Designing a minibinder against a putative pre-16S rRNA nuclease

A proline set in a short strand marks the binding site on this target, a putative pre-16S rRNA nuclease from Protochlamydia amoebophila. Beside it lie a loop bearing neighboring isoleucines and a helix with exposed hydrophobic side chains.

Target sequence: MENKPKPSRILGIDFGMSRIGLAQSDERKIIAMPLITVHTEKKSEQTVIKLLETISQLCETQKCEIEEIVIGLPLMMSGRTGFLADEVKHFAQLLQQLTPIPIRLWDERLTTVQAERSLRESQLTRKKRSKVVDIVSASIILQSYLDSRC

Starting binder, 87 residues: GEEERERELRRVAKKYVKPVIKIALETYNRVFDEKKDTLSFEEIAELAIREASEKLAKKLEGVSPDGKAMLFDLLEANIRTFNKVAQ

The two are predicted to dock like this:
Amino acid sequence: MENKPKPSRILGIDFGMSRIGLAQSDERKIIAMPLITVHTEKKSEQTVIKLLETISQLCETQKCEIEEIVIGLPLMMSGRTGFLADEVKHFAQLLQQLTPIPIRLWDERLTTVQAERSLRESQLTRKKRSKVVDIVSASIILQSYLDSRC
Amino acid sequence: GEEERERELRRVAKKYVKPVIKIALETYNRVFDEKKDTLSFEEIAELAIREASEKLAKKLEGVSPDGKAMLFDLLEANIRTFNKVAQ
């Protein structure tokens, strides 16, 4: 018999066509911490399955639940939906079909994208930029969401 | 109370999380580039954490002990994750 609900966290996602950056909140949902990068598969459905397996393993290891998934939505600065934003929406739809965890698309214009972009361009070799950028972006997306809550 | 403590931590996070990420990234990149041929990945992480922590400490005047602990944990988490990804 369960005496107390498991602790929970919020997962942040920076979606890309080749790699997906992950971050997670602490249990109090105050700060975002970087996690890992997951490489995509050729089929979107397989990428979604791989991601859910990764989430399941994370939850088991940490003895926690993920209560919400926040995915960055890369709208153009004008507000228009471009190719990548369409791909993010499709990915989110597929993911929602396979998990009861609430999924929220978070407008990246509400984040500190300009500061994060400046960070990426000024400080990283090309090789490390791709992987580190993914997890930094995921952290910033998630932190922006956490900061907006109440 | 606990509610007031949480509000304080949220104010600290809002003000300092970006600077912490910046310090972690700048310090890690410099230490990695300078030492990748002479130090192990573990030694690089430890050196970067030490140097970044010293830099962060100078910016935290007036931050509560709980806020400082949160920010130093975040700094270390970022550097160790960057280092893992670099391997």
């Amino acid at each position: 018999m369960e005496n107390k609900p498991k602790p929970s966290r919020i997962l942040g996602i920076d979606f890309g066509m080749s790699r997906i950056g992950l971050a997670q909140s602490d249990e109090r949902k105050i700060i975002a911490m970087p996690l890992i990068t997951v490489h995509t598969e050729k089929k979107s459905e397989q990428t979604v399955i791989k991601l859910l397996e990764t989430i399941s393993q994370l939850c088991e290891t940490q003895k926690c639940e993920i209560e919400e998934i926040v995915i960055g939505l890369p709208l153009m600065m004008s507000g228009r939906t471009g190719f990548l934003a369409d791909e993010v929406k499709h990915f989110a739809q597929l993911l929602q079909q396979l998990t009861p965890i609430p999924i929220r698309l978070w407008d990246e214009r509400l984040t500190t994208v300009q500061a994060e972009r400046s960070l990426r361009e000024s400080q990283l070799t090309r090789k490390k930029r791709s992987k580190v950028v993914d997890i930094v972006s995921a952290s910033i997306i998630l932190q922006s969401y956490l900061d907006s809550r109440c | 109370g606990e509610e007031e403590r949480e509000r304080e931590l949220r104010r600290v996070a809002k003000k300092y999380v970006k600077p912490v990420i910046k310090i972690a990234l700048e310090t890690y990149n410099r230490v990695f580039d300078e030492k990748k041929d002479t130090l192990s990945f573990e030694e690089i992480a430890e050196l970067a954490i030490r140097e970044a922590s010293e830099k962060l400490a100078k910016k935290l005047e007036g931050v509560s002990p709980d806020g400082k602990a949160m920010l130093f944990d975040l700094l270390e988490a970022n550097i160790r994750t960057f280092n893992k990804v670099a391997q």

All structures here are models, and each effect on binding comes from a calculation, not an experiment.

The binder meets the target with its first and third helices. On helix 1, L9 and R10 rest against target I30, and F32 and D33 reach target K128. On helix 3, M70 and L74 cover target I31, N78 and T81 meet the proline, target P34, and F82 and V85 lie against target V132 and I135. Each mutant is built on the best design so far and compared with it. Changes always name binder residues.

1. E6H with E26S leaves predicted binding essentially unchanged. Both sit on helix 1. H6 leans on target R28, which the glutamate only grazed, while S26 gives up a hydrogen bond to target Q123. Binder N29 also settles against target L124. Gains and losses may cancel, and the starting design stays.

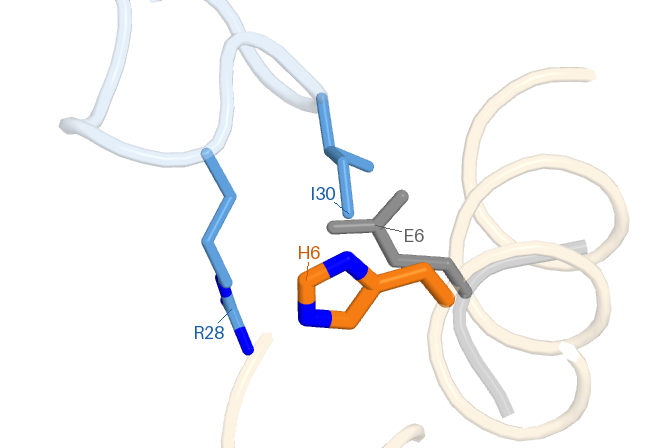
Binder change E6H near target R28 and I30, with the old side chain in gray, the new one in orange and target residues in blue. Dashes in these pictures mark polar contacts in a single prediction; the description keeps to bonds found in a majority of the models.

2. With E6M and F82W, predicted affinity is about the same. M6 lies against target R28, but binder R10 loses its hydrogen bond to that residue's backbone. The tryptophan covers target V132, I135 and V136 just as phenylalanine did, so the larger ring finds no new partner. Neither change is kept.

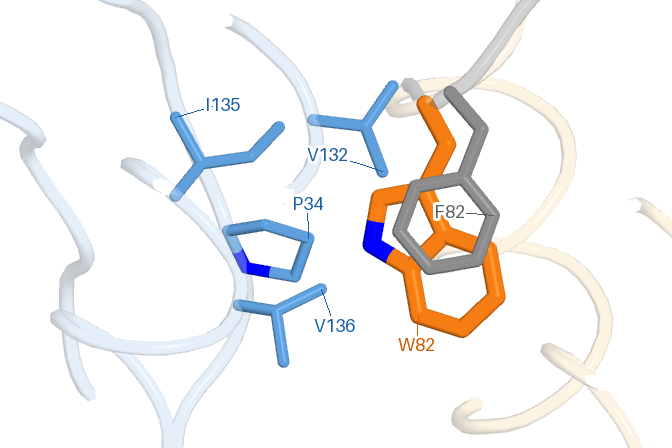
F82W beside target P34, V132, I135 and V136.

3. The mutant carrying A13R and F82Y ranks far lower and is dropped. It has no reliable bound model, so there are no new contacts to read. A13 lay close to target I30, I31 and Q143, where arginine may be too bulky, and tyrosine brings a hydroxyl to the hydrophobic patch under F82. Either could be responsible.

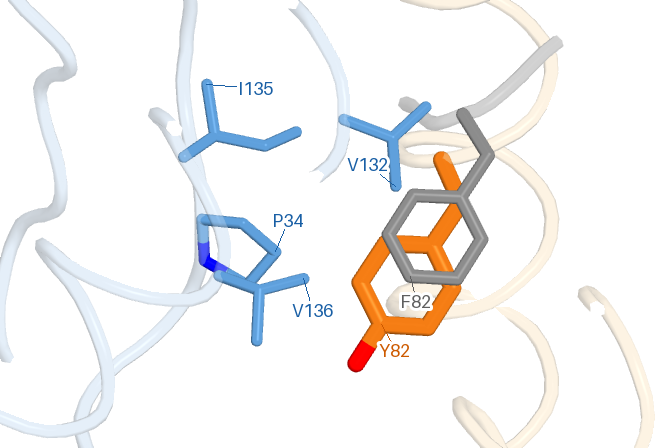
F82Y with target P34, V132, I135 and V136.

4. E26A plus L74Y makes no real difference to predicted binding. Alanine loses the hydrogen bond to target Q123. On helix 3, tyrosine keeps the leucine's contact with target I31, extends to M33 and hydrogen-bonds to the backbone of target A32. The broader contact brings no net gain here, and the start remains the best design so far.

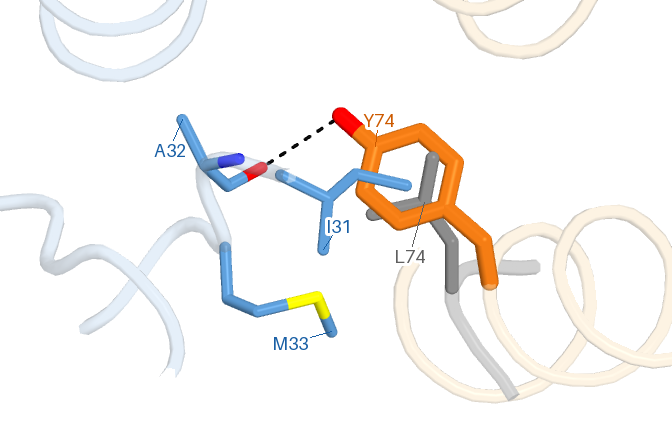
L74Y next to target I31, A32 and M33.

5. Combining N29L and F32E makes predicted binding stronger. Near the end of helix 1, N29 only brushed target Q123, L124 and K128, whereas L29 lies against target R129 and hydrogen-bonds to it through the backbone. E32 trades the ring's contact with target K128 for salt bridges to target R126 and R129. An acid suits this basic stretch, and leucine can cover an arginine's hydrocarbon stem, though their shares of the gain cannot be separated. Both changes are carried forward.

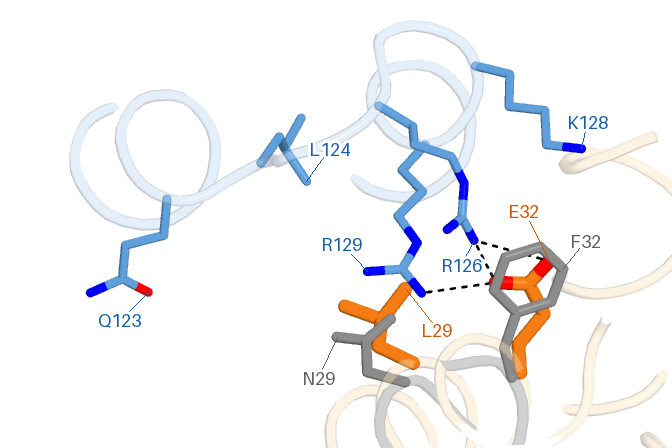
N29L and F32E among target Q123, L124, R126, K128 and R129.

6. V17H and V85I give a mutant that ranks about level, and it is set aside. H17 retains target I31 and Q143, adds S139 and hydrogen-bonds to the backbone of target A32. I85 touches target K131, V132 and I135, as valine did, while binder F82 slips off I135.

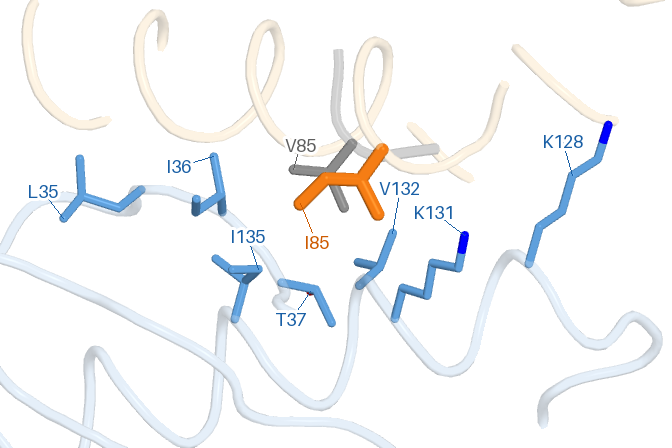
V85I with target K128, K131, V132 and I135.

7. Predicted binding is effectively unchanged by E26D with L74Y. E26 has no lasting partner in the best design so far, and the shorter aspartate forms a salt bridge with target R120. Y74 repeats its hydrogen bond to the backbone of target A32. Plausible new polar contacts again fail to pay, perhaps because their groups must first shed water. Neither change is adopted.

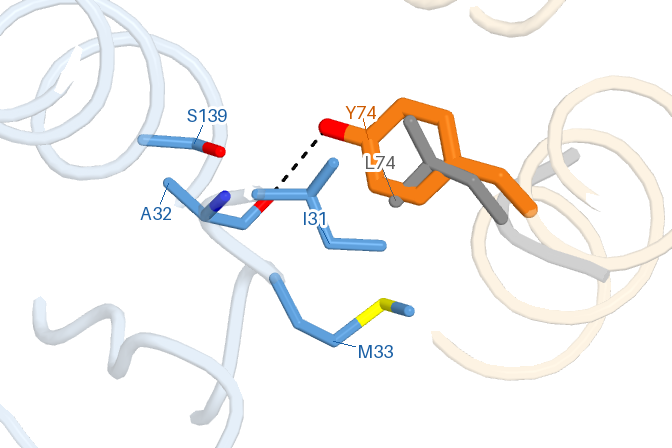
L74Y near target I31, A32, M33 and S139.

8. R5A together with F82W yields a poorer predicted binder, which is discarded. Alanine removes a positive charge near target R28, which ought to help, and W82 keeps the phenylalanine's partners. However, binder V17 loses target I31 and binder V85 loses target V132. The fit may loosen, but F82W was tolerated in mutant 2, so the ring cannot simply be blamed.

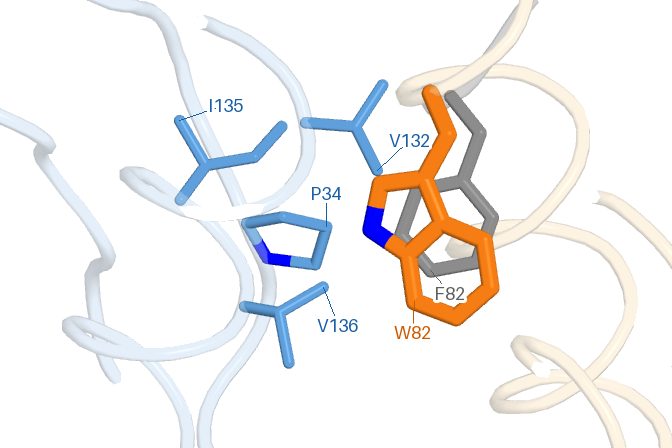
F82W against target P34, V132, I135 and V136.

9. For L25N with D33L, predicted affinity is much lower. On helix 1, L25 rested on target R120 and V136, but asparagine only skims R120 and V132. L33 forfeits the aspartate's salt bridges to target R126 and R129. A polar group now faces hydrophobic surface and a hydrophobic group faces charges, so both changes are plausible causes. Neither is kept.

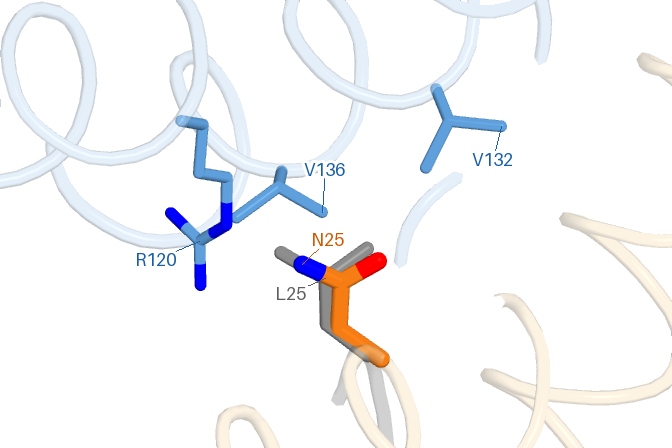
L25N beside target R120, V132 and V136.

10. E2L and E26Y leave predicted binding about where it was. Leucine gives up a salt bridge to target R28 at the start of helix 1, while Y26 gains a hydrogen bond to target E116. These contacts seem either minor or mutually offsetting, and mutant 5 remains the best design so far.

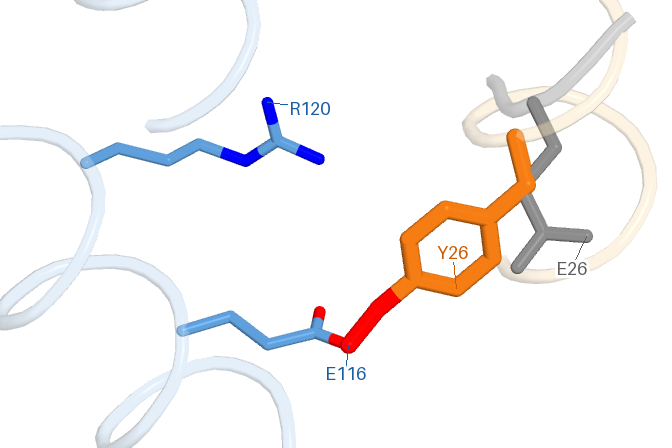
E26Y near target E116 and R120.

11. Under K18T and L29N, predicted binding is weaker, and the mutant is dropped. Threonine loses the lysine's faint contact with target I140 and S144. The restored N29 meets target R129 as leucine did, backbone hydrogen bond included. The contacts do little to explain the decline, although it fits a preference for leucine at binder position 29.

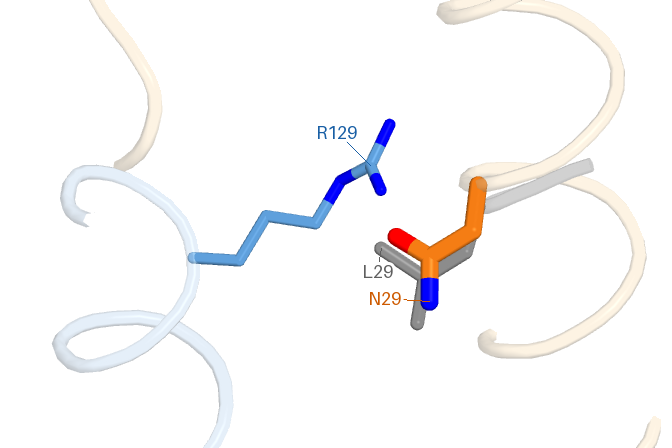
L29N against target R129.

12. E32Y paired with V85I produces a better predicted binder. Y32 abandons the salt bridges to target R126 and R129 and lies against target Q123 and L124, while I85 adds target K128 to the valine's partners. The whole binder shifts: K18 and I21 now meet target I140, and L25 meets target V132, although F82 leaves target I135. Closer hydrophobic contact along helix 1 may explain the gain. V85I brought no benefit in mutant 6, which hints at the tyrosine without isolating it. Both changes are carried forward.

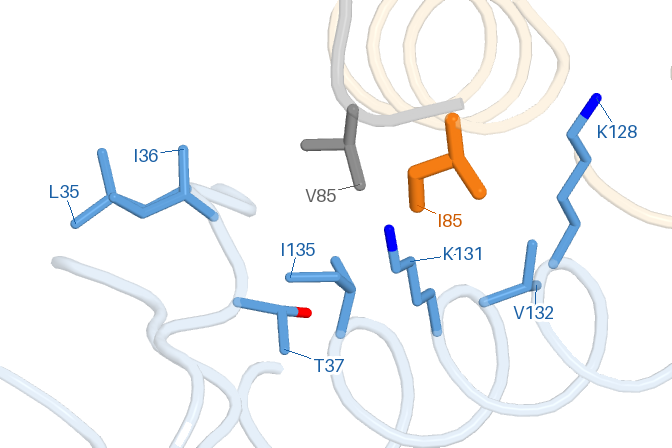
V85I alongside target K128, K131, V132 and I135.

13. I21F with K36G reduces predicted binding. I21 sat on target V136 and I140, and the larger ring leaves V136 to spread across target A32, S139, I140 and Q143. Glycine, in the loop after helix 1, loses the lysine's contact with target Q123. Binder L25 and L29 also lose target L119 and S118, respectively, suggesting a disturbed fit along the helix. The mutant is not retained.

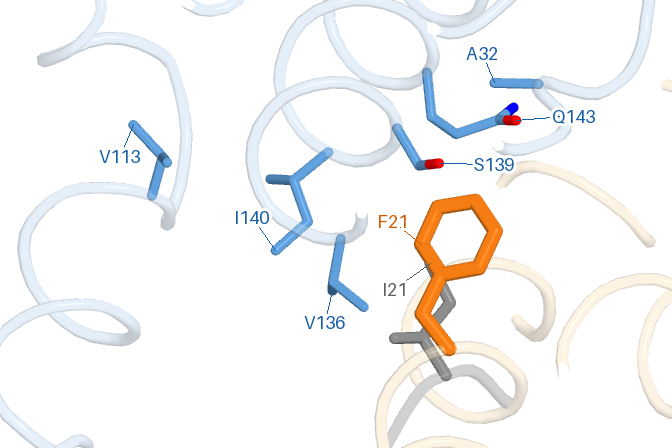
I21F among target A32, V136, S139, I140 and Q143.

14. Making R10Q and A13V has no clear effect on predicted affinity. Q10 stays on target I30 and reaches C150, but lacks the arginine's hydrogen bonds to the backbone of target R28 and K29. V13 rests against target I30 and I31, where alanine made little contact. Added hydrophobic contact may offset the lost bonds, and mutant 12 stays the best design so far.

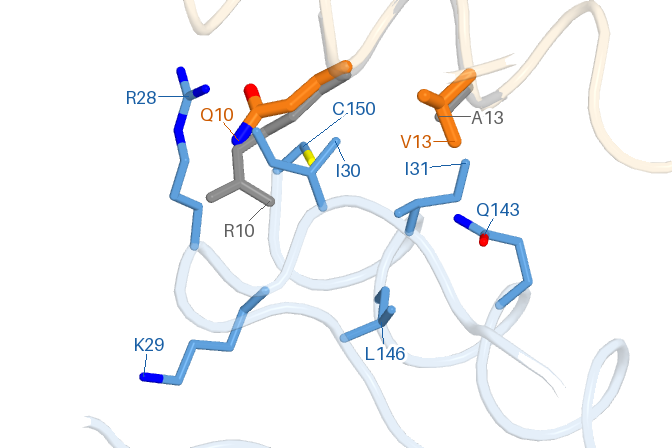
R10Q and A13V near target R28, K29, I30, I31 and C150.

15. Predicted binding is far weaker with K18Q and N78R, and no dependable bound arrangement emerges. K18 had hydrogen-bonded to the backbone of target L110 while lying across V113 and I140, and glutamine may be too short for that. N78 sat against target P34, where arginine may not fit. The cause remains open, and both changes are dropped.

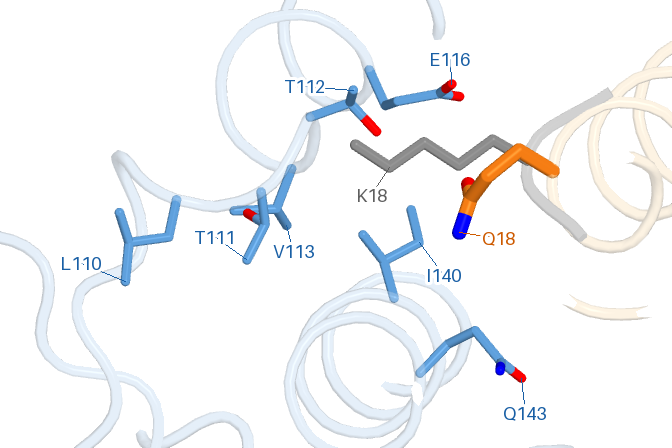
K18Q with target L110, V113 and I140.

16. With L9M and D73S, the ranking hardly moves. Methionine covers target I30 as leucine did, and on helix 3 serine is as marginal to target M33 as aspartate was. Similar contacts give a similar prediction, and neither change is taken up.

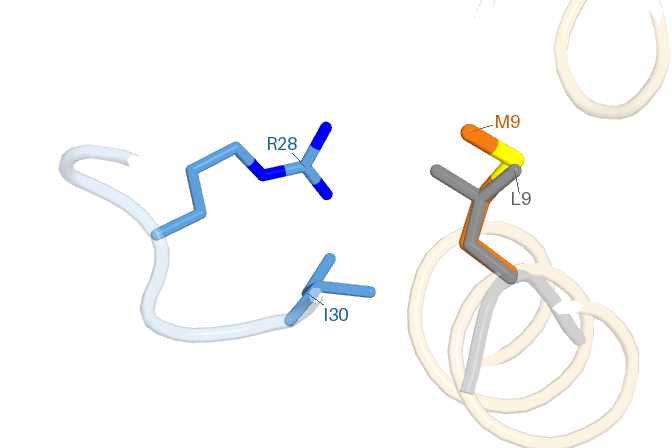
L9M beside target R28 and I30.

17. K14L with L74F makes a much poorer predicted binder. L14 still touches target D147, but has no positive charge to complement it, and F74 keeps target I31 and M33. Further along helix 1, K18 and I21 both lose target I140, and I21 also loses target V136. Tyrosine was tolerated at position 74 in earlier backgrounds, which points tentatively toward K14L. Neither change is kept.

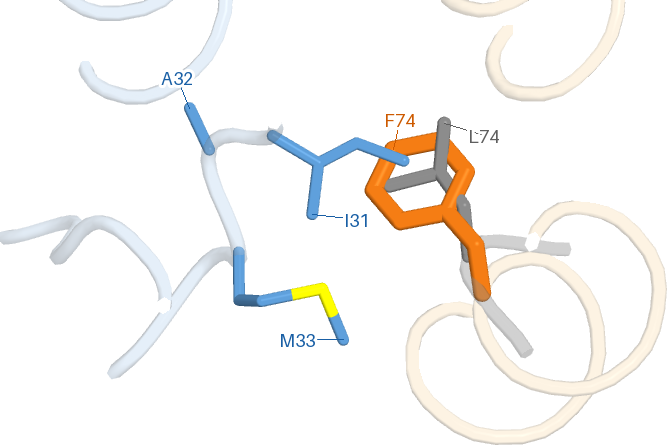
L74F next to target I31, A32 and M33.

The best design overall is mutant 12. It differs from the start by N29L, F32Y and V85I, ranks higher, and has a confidently modelled interface.

Final sequence: GEEERERELRRVAKKYVKPVIKIALETYLRVYDEKKDTLSFEEIAELAIREASEKLAKKLEGVSPDGKAMLFDLLEANIRTFNKIAQ

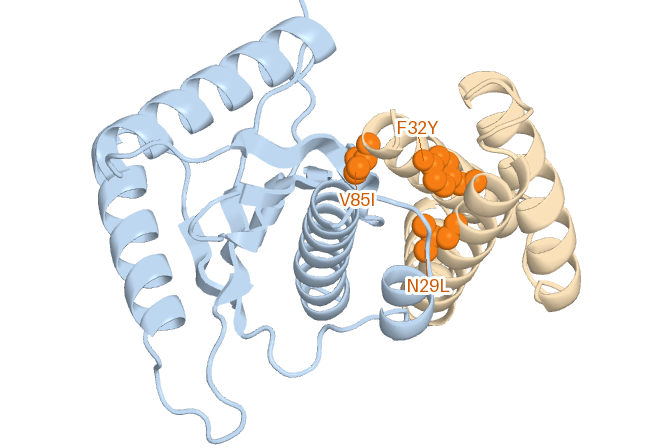
The final complex, with the target in pale blue, the binder in pale orange and the side chains that differ from the start as orange spheres.

The predictions favor a hydrophobic stripe along binder helix 1: I21 on target V136 and I140, L25 on target A115, L119 and V132, L29 on target L119 and L124, and Y32 on target Q123 and L124. Around it they favor keeping polar residues, with K14 by target D147, K18 reaching the backbone of target L110, and D33 at the backbone of target Q123. On helix 3, the favored design covers target I31 with M70 and L74, meets target P34 with the compact N78 and T81, and sets F82 and I85 against the helix bearing target V132 and I135.

Binder positions 6 and 26 appear permissive, and extra hydrogen bonds from positions 17 or 74 bring no evident gain. Because changes came in pairs, the cautions are inferences. The predictions argue against arginine at binder positions 13 or 78, a bulky ring at 21, tyrosine at 82, asparagine at 25 or 29, and removing the charge at 14, 18 or 33.